Biochemist: The target is a lipoprotein from Sinomonas atrocyanea.

Target sequence: MLVPALLTAAALGLSGCSAQLSTKDSCAQYQSIEKNVSTLGGTPSSSQVSGVASQMGTLAQKASDDVKKDIAAIAEGLEGYANGDQSALSTSKVSGAVSHLHTVCSAG

Starting nanobody, numbered sequentially along the chain: EVQLQASGGGFVQPGGSLRLSCAASGYTSSIYAMGWFRQAPGKEREFVSAILLELLGVTYYADSVKGRFTISRDNSKNTVYLQMNSLRAEDTATYYCAPAYEADDPRDPSDYDYWGQGTQVTVSS

Predicted complex (target, then binder):
Amino acid sequence: MLVPALLTAAALGLSGCSAQLSTKDSCAQYQSIEKNVSTLGGTPSSSQVSGVASQMGTLAQKASDDVKKDIAAIAEGLEGYANGDQSALSTSKVSGAVSHLHTVCSAG
Amino acid sequence: EVQLQASGGGFVQPGGSLRLSCAASGYTSSIYAMGWFRQAPGKEREFVSAILLELLGVTYYADSVKGRFTISRDNSKNTVYLQMNSLRAEDTATYYCAPAYEADDPRDPSDYDYWGQGTQVTVSS
């Protein structure tokens, strides 16, 4: 009965201690989402693209610092494309982010 | 290093069709885009079409070929195809494919890292 402080502290410590994914886990989740993006076909709907953009954005919030910026840039590019910007995925920001992610994630 | 193999050129009558292919081999991972350019004698090299090999596979076309040419990719082979329909004498040129590892503007030849072997397309009048 009188171990509530350790359980409470452990629960608070666990919930606040490590919300961020490792680089390895960040890479694995990115690769899963990237596969889904690549299978959308030639003319995906705006809502399909927004859906995968949202998945990328959610991952960016919890990804390791090694890849967080890259995933965020890709999410922004996908959302821009979903909103009608046909050039949103052909920028140095997005293409550089993809290139850097491939380098980091293939190293681990 | 990347090696490019362009093929499918030839002679065709106006209104005819040809299909070009560009296969990349070697270090093909991380190619972001593939582009087709063409050059006729006495003219500057001009953009024809491009496709992103990453993410959504977005396609781009020069205005002069829209509705007649279709670019596509084979995800399993890093091969890009250019289906050319309703060919005209003005399409006569040497066609080049090129890979890009980063792309600011897929229509700009300076975004492409080096040029593949060209293939001749001749539309006889």

Structural biologist: All structures and binding effects here are computed predictions, not laboratory measurements.

Biochemist: Asp104, in the binder's CDR3, hydrogen-bonds to the backbone and side chain of target Ser92. Is D104P beneficial, detrimental or neutral?

Structural biologist: Detrimental, in the prediction. Proline only grazes target Ser90, and binder Ala103 loses its backbone hydrogen bond to target Thr91. The ring cannot replace aspartate's hydrogen bonds and may also distort the loop.

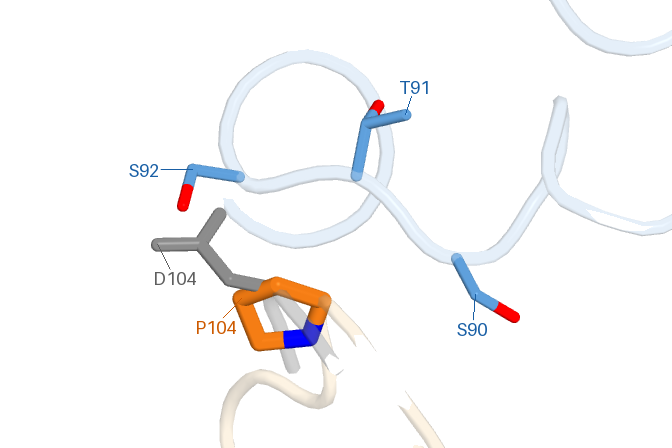
D104P beside target Ser90, Thr91 and Ser92, with the old side chain gray, the new one orange and target residues blue. Throughout, dashed lines are the polar contacts of just the one model drawn; only those that persist from model to model count as bonds in the text.

Biochemist: Binder Ser30 in CDR1 brushes target His102, while Leu55 in CDR2 rests against target Ile74 and Val98. Should S30G with L55F strengthen or weaken binding?

Structural biologist: The pair is predicted to weaken it greatly, leaving no reliable binding position. Phenylalanine may be too bulky, or glycine may loosen CDR1, but their effects cannot be separated.

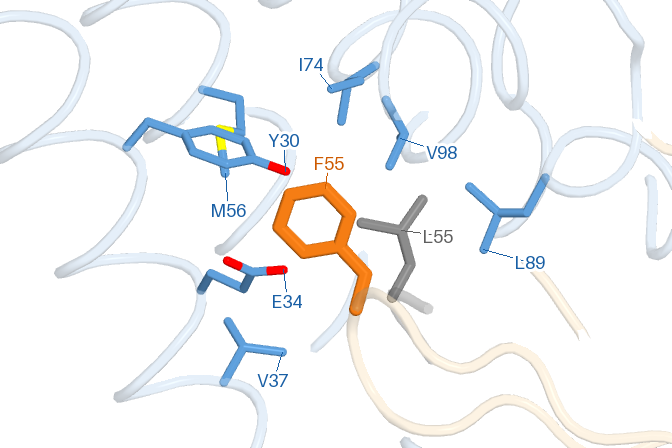
L55F among target residues including Val37, Ile74 and Val98.

Biochemist: Binder Tyr32 in CDR1 hydrogen-bonds to the backbone of target Leu89 and lies against Ser95 and Val98. Binder Leu52 in CDR2 also touches that leucine. Does Y32H with L52M damage binding?

Structural biologist: It does; predicted binding suffers badly, and the nanobody cannot be placed with confidence. Histidine may be too short to reproduce tyrosine's hydrogen bond, though methionine could also contribute.

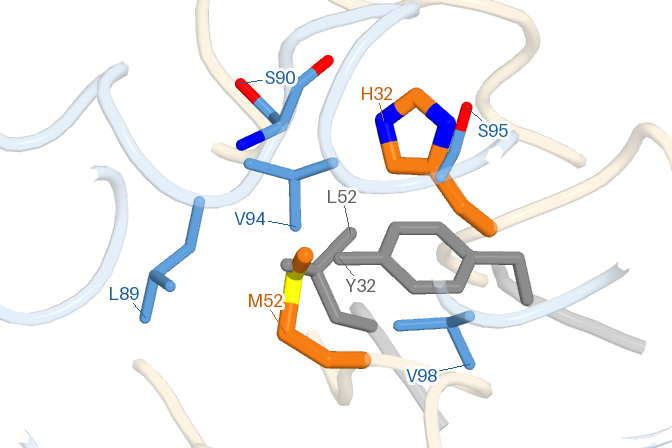
Y32H and L52M with target Leu89, Ser95 and Val98.

Biochemist: In CDR3, Tyr101 makes no lasting target contact, and Pro106 sits against target Ser90. Is the design with Y101F and P106I a better binder than the start?

Structural biologist: Yes, it is predicted to be better, and it becomes the running best. Phe101 makes no lasting contact either. Ile106 keeps the packing and adds a backbone hydrogen bond to target Ser90, plausibly because it has the amide hydrogen that proline lacks. Binder Glu54 and Ala103 gain hydrogen bonds to target His102 and Ser92, respectively, while binder Tyr60 loses one to Ser90. Neither mutation appears alone, so the credit belongs to the pair.

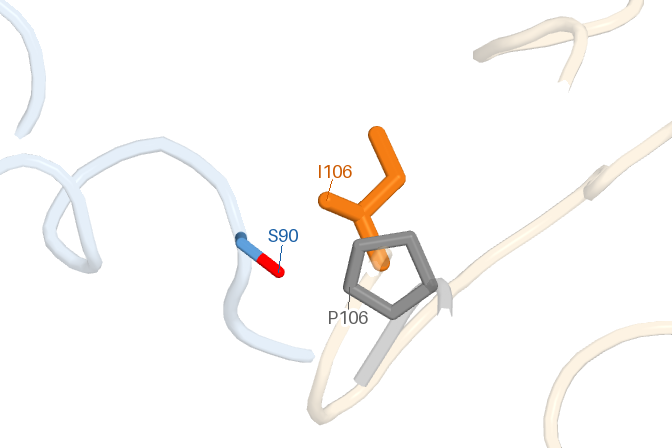
P106I beside target Ser90.

Biochemist: Val58 in CDR2 nestles against target Pro44, Tyr81 and Leu89. Does V58W raise binding?

Structural biologist: It doesn't; it lowers predicted binding sharply. No trustworthy arrangement of the complex emerges. The large indole probably cannot fit a space that suits valine.

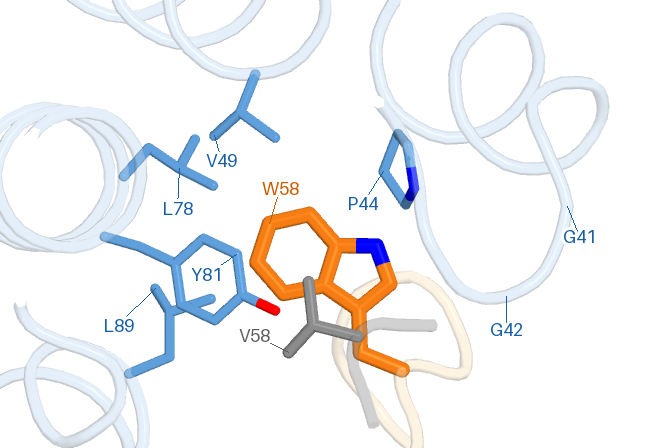
V58W among target residues including Pro44, Tyr81 and Leu89.

Biochemist: Binder Asp104 still hydrogen-bonds to target Ser92, and its neighbor Asp105 skims target Ser90. What does D104R with D105Q do to the strength of the complex?

Structural biologist: It weakens the modelled complex. Arg104 only brushes target Ser90 and Ser92, and Gln105 stays peripheral. Binder Ala103 and Ile106 also lose backbone hydrogen bonds to those serines. As with proline, replacing Asp104 may unsettle the loop, although D105Q could share the blame.

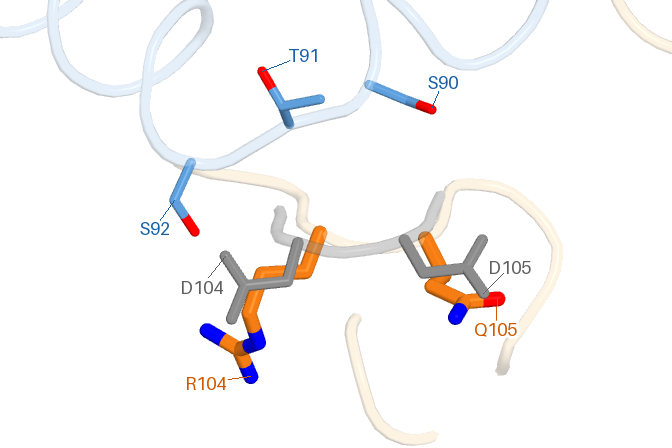
D104R and D105Q near target Ser90, Thr91 and Ser92.

Biochemist: Binder Tyr32 bridges the target's Leu89 backbone and its helix at Ser95 and Val98. Which label fits Y32S: beneficial, detrimental or neutral?

Structural biologist: Strongly detrimental, by prediction, with no dependable placement of the binder. This time the tyrosine changes alone. Serine retains a hydroxyl but probably lacks both the reach for that hydrogen bond and the surface for packing.

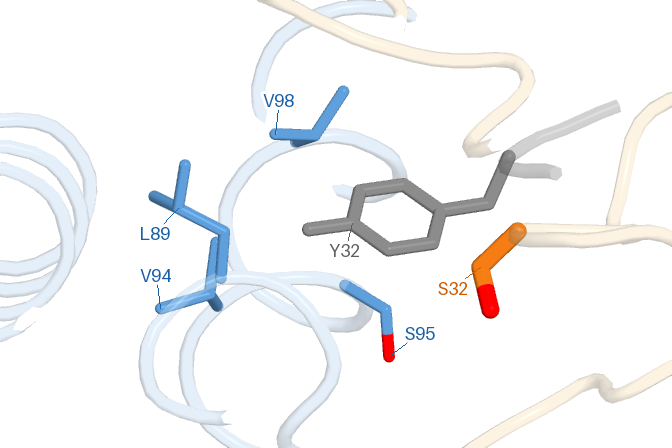
Y32S with target Leu89, Val94, Ser95 and Val98.

Biochemist: Glu54 in CDR2 touches target Val98 and His102, hydrogen-bonding to the histidine, but lies near the like charge of target Glu34. Is E54Y expected to strengthen or weaken binding?

Structural biologist: It is expected to weaken it. Tyrosine keeps both packing contacts but loses the hydrogen bond, and binder Val58 parts from target Leu89. Removing the charge repulsion apparently does not repay the cost of accommodating a ring.

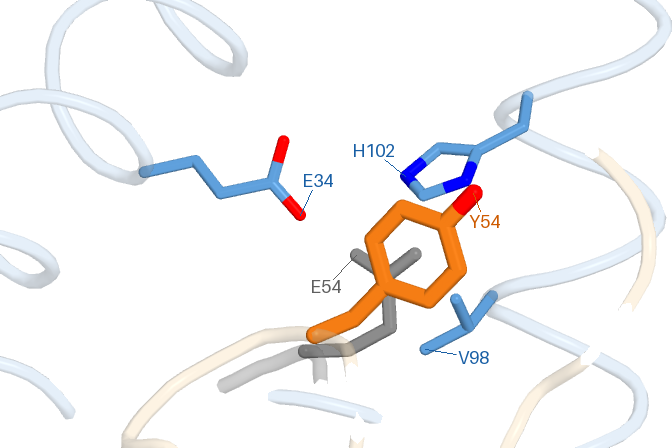
E54Y near target Glu34, Val98 and His102.

Biochemist: Binder Asp105 has just a glancing contact with target Ser90. Does D105N harm binding?

Structural biologist: It doesn't; predicted binding is about the same, and the running best keeps aspartate. Asparagine makes the same light contact, suggesting that this charge matters little. Binder Asp104 loses its hydrogen bond to the side chain of target Ser92, so that particular bond seems dispensable.

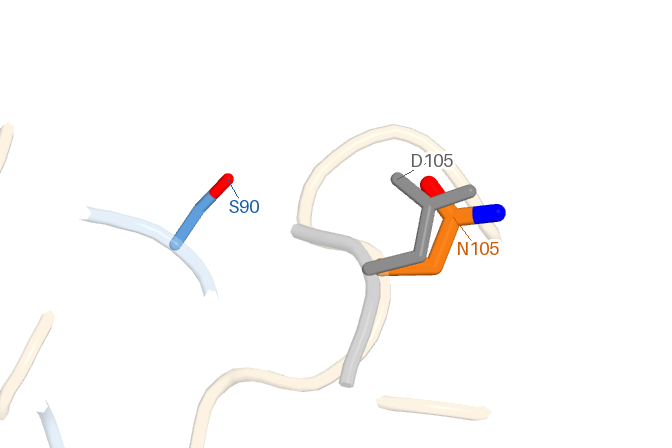
D105N beside target Ser90.

Biochemist: Ala103 in CDR3 uses its backbone to hydrogen-bond with target Ser92 and Ser95. Is the A103L design a better binder than the running best?

Structural biologist: Yes, it is the better binder in the prediction, and the mutation carries forward. Leucine preserves both bonds and adds packing against target Ser90. Binder Leu56 regains contact with target Leu89, and binder Glu102 gains a hydrogen bond to target Ser99, although binder Glu54 and Ile106 each lose one. Covering more surface while keeping the backbone anchored is the likely advantage.

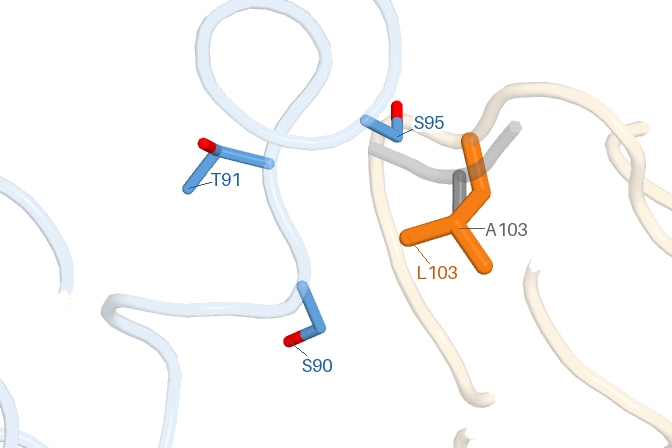
A103L with target Ser90, Thr91 and Ser95.

Biochemist: Binder Leu103 now lies against target Ser90, and binder Leu55 against target Ile74 and Val98. Does L55V with L103Q raise binding?

Structural biologist: It doesn't; computed binding falls. Gln103 keeps the leucine's contacts, while Val55 holds target Ile74 but trades Val98 for Leu78. Valine's shorter reach or glutamine's polarity could be responsible; the contacts do not settle which.

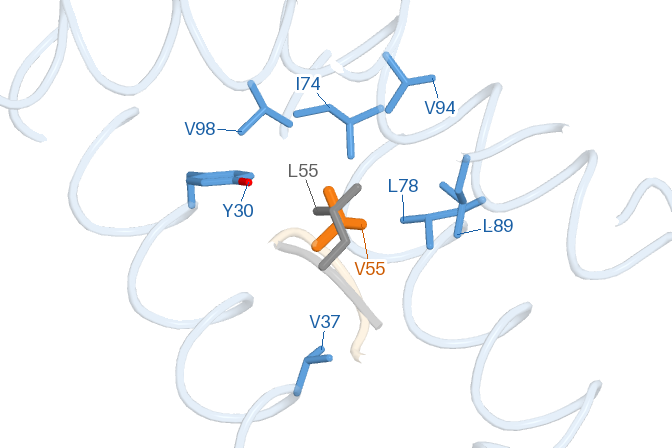
L55V among target residues including Ile74, Leu78 and Val98.

Biochemist: Leu56 in CDR2 sits among target Val37, Val49, Leu78, Tyr81 and Leu89. What does L56R do to the strength of the complex?

Structural biologist: It is predicted to weaken it. Arginine leaves that cluster and lies against target Ser38, and binder Leu55 shifts from target Val98 to Leu78. Burying a charge among such hydrophobic side chains is probably too costly.

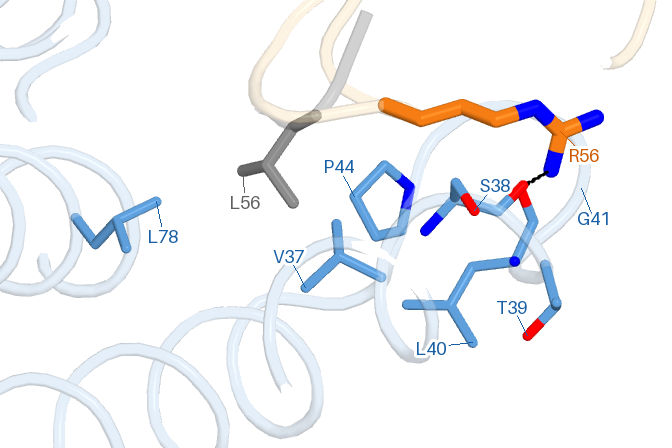
L56R near target residues including Val37, Ser38 and Leu78.

Biochemist: Take binder Leu56 in that same cluster, together with Tyr32, which contacts target Leu89, Ser95 and Val98. Is Y32M with L56Y beneficial, detrimental or neutral?

Structural biologist: Highly detrimental, as modelled. Met32 keeps the packing on target Ser95 and Val98 but loses the hydrogen bond to Leu89. Tyr56 meets target Val37, Val52 and Leu78, while binder Leu55 loses target Ile74 and binder Glu102 loses its bond to target Ser99. Both the missing hydroxyl at 32 and the added bulk at 56 are plausible causes.

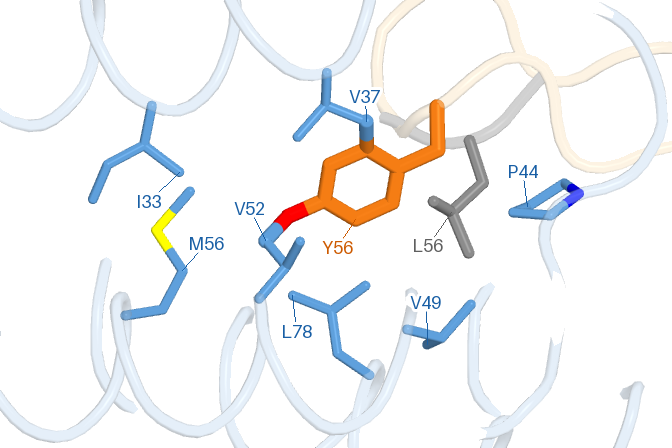
L56Y among target residues including Val37, Val52 and Leu78.

Biochemist: In the running best, binder Glu54 still touches target Val98 near Glu34, but now lacks its hydrogen bond to His102. Should E54Y strengthen or weaken binding in this setting?

Structural biologist: It is again predicted to weaken it. Tyrosine contacts target Val98 and His102, but binder Leu55 loses Val98 and binder Glu102 loses target Ser99. The histidine bond alone therefore cannot explain glutamate's advantage. In both designs, the ring seems to disturb contacts elsewhere.

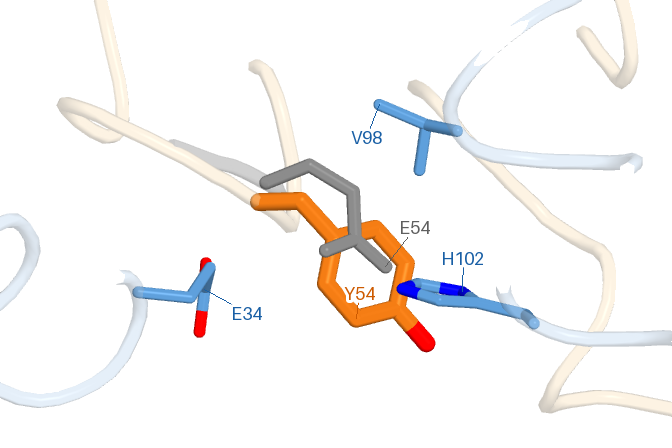
E54Y with target Glu34, Val98 and His102.

Biochemist: Glu102 in CDR3 lies along the target helix at Ser95, Gly96 and Ser99, hydrogen-bonding to Ser99. Does E102P damage binding?

Structural biologist: It does; modelled binding suffers severely. Proline touches only target Ser95, and over in CDR2, Leu56 trades target Tyr81 and Leu89 for Pro44 and Val52. Proline lacks glutamate's reach and polar tip, and its rigidity may reshape CDR3.

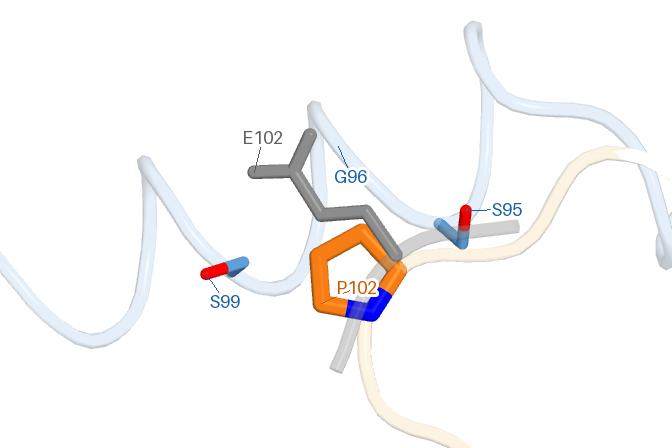
E102P beside target Ser95, Gly96 and Ser99.

Biochemist: Gly57 in CDR2 has no consistent contact with the target. Is the G57P design a better binder than the running best?

Structural biologist: Yes, it is predicted to bind better and becomes the running best. Proline settles against the target loop at Leu40, Gly41, Gly42 and Pro44. Binder Leu56 also reaches Pro44, while binder Ser30 loses a hydrogen bond to target His102. The ring probably helps by supplying surface where glycine has none, and it may also stiffen CDR2 in a suitable shape.

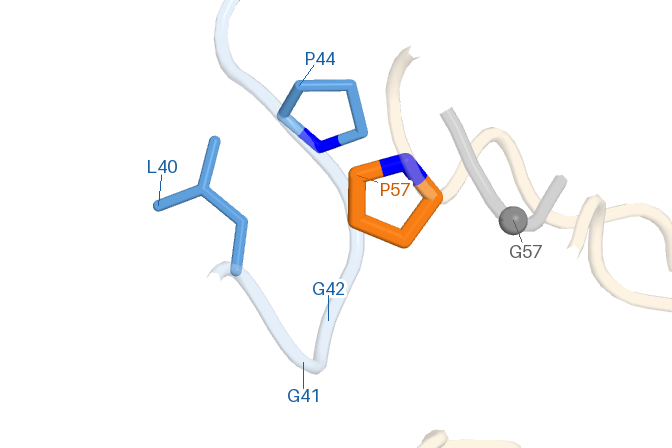
G57P with target Leu40, Gly41, Gly42 and Pro44.

Biochemist: Which design is best overall?

Structural biologist: The one carrying G57P, Y101F, A103L and P106I. It is predicted to bind far better than the start, and its interface is modelled with confidence.

Its sequence: EVQLQASGGGFVQPGGSLRLSCAASGYTSSIYAMGWFRQAPGKEREFVSAILLELLPVTYYADSVKGRFTISRDNSKNTVYLQMNSLRAEDTATYYCAPAFELDDIRDPSDYDYWGQGTQVTVSS

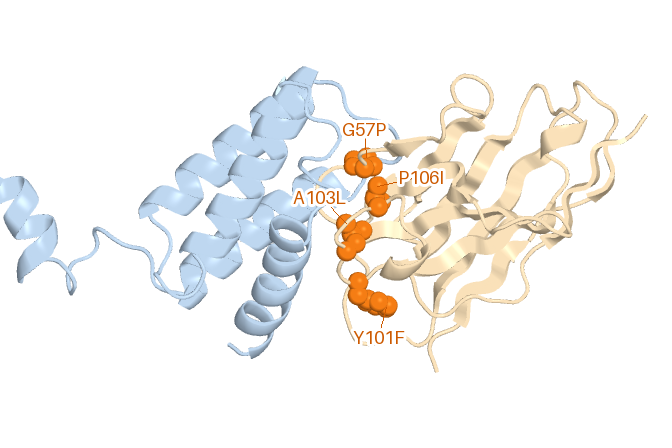
The whole final complex, with the target pale blue, the binder pale orange and the side chains that differ from the start as orange spheres.

Biochemist: What does this target want from a binder?

Structural biologist: The predictions favor moderately sized hydrophobic side chains in CDR2: Leu55 against target Ile74 and Val98, Leu56 against target Val37, Pro44, Val49 and Val52, and Val58 against target Tyr81 and Leu89. Pro57 covers the target loop from Leu40 to Pro44, which binder Thr59 and framework Arg73 also hydrogen-bond in the best design.

Along the target's stretch from Leu89 to Ser99, they favor well-placed hydrogen bonds. Binder Tyr32 offers a ring for packing and a hydroxyl for the Leu89 backbone, while binder Glu102 and Asp104 engage target Ser99 and Ser92. Binder Leu103 and Ile106, the latter introduced with Phe101, combine backbone hydrogen bonds with aliphatic packing on target Ser90.

They disfavor shrinking binder Tyr32, or placing tyrosine at 54, arginine at 56 or tryptophan at 58. Aromatics at 55 and 56 are suspect too, though seen only in paired mutations. Proline depends on its setting: it is favored at 57, where it adds contacts, and disfavored at 102 and 104, where it removes hydrogen-bonding side chains.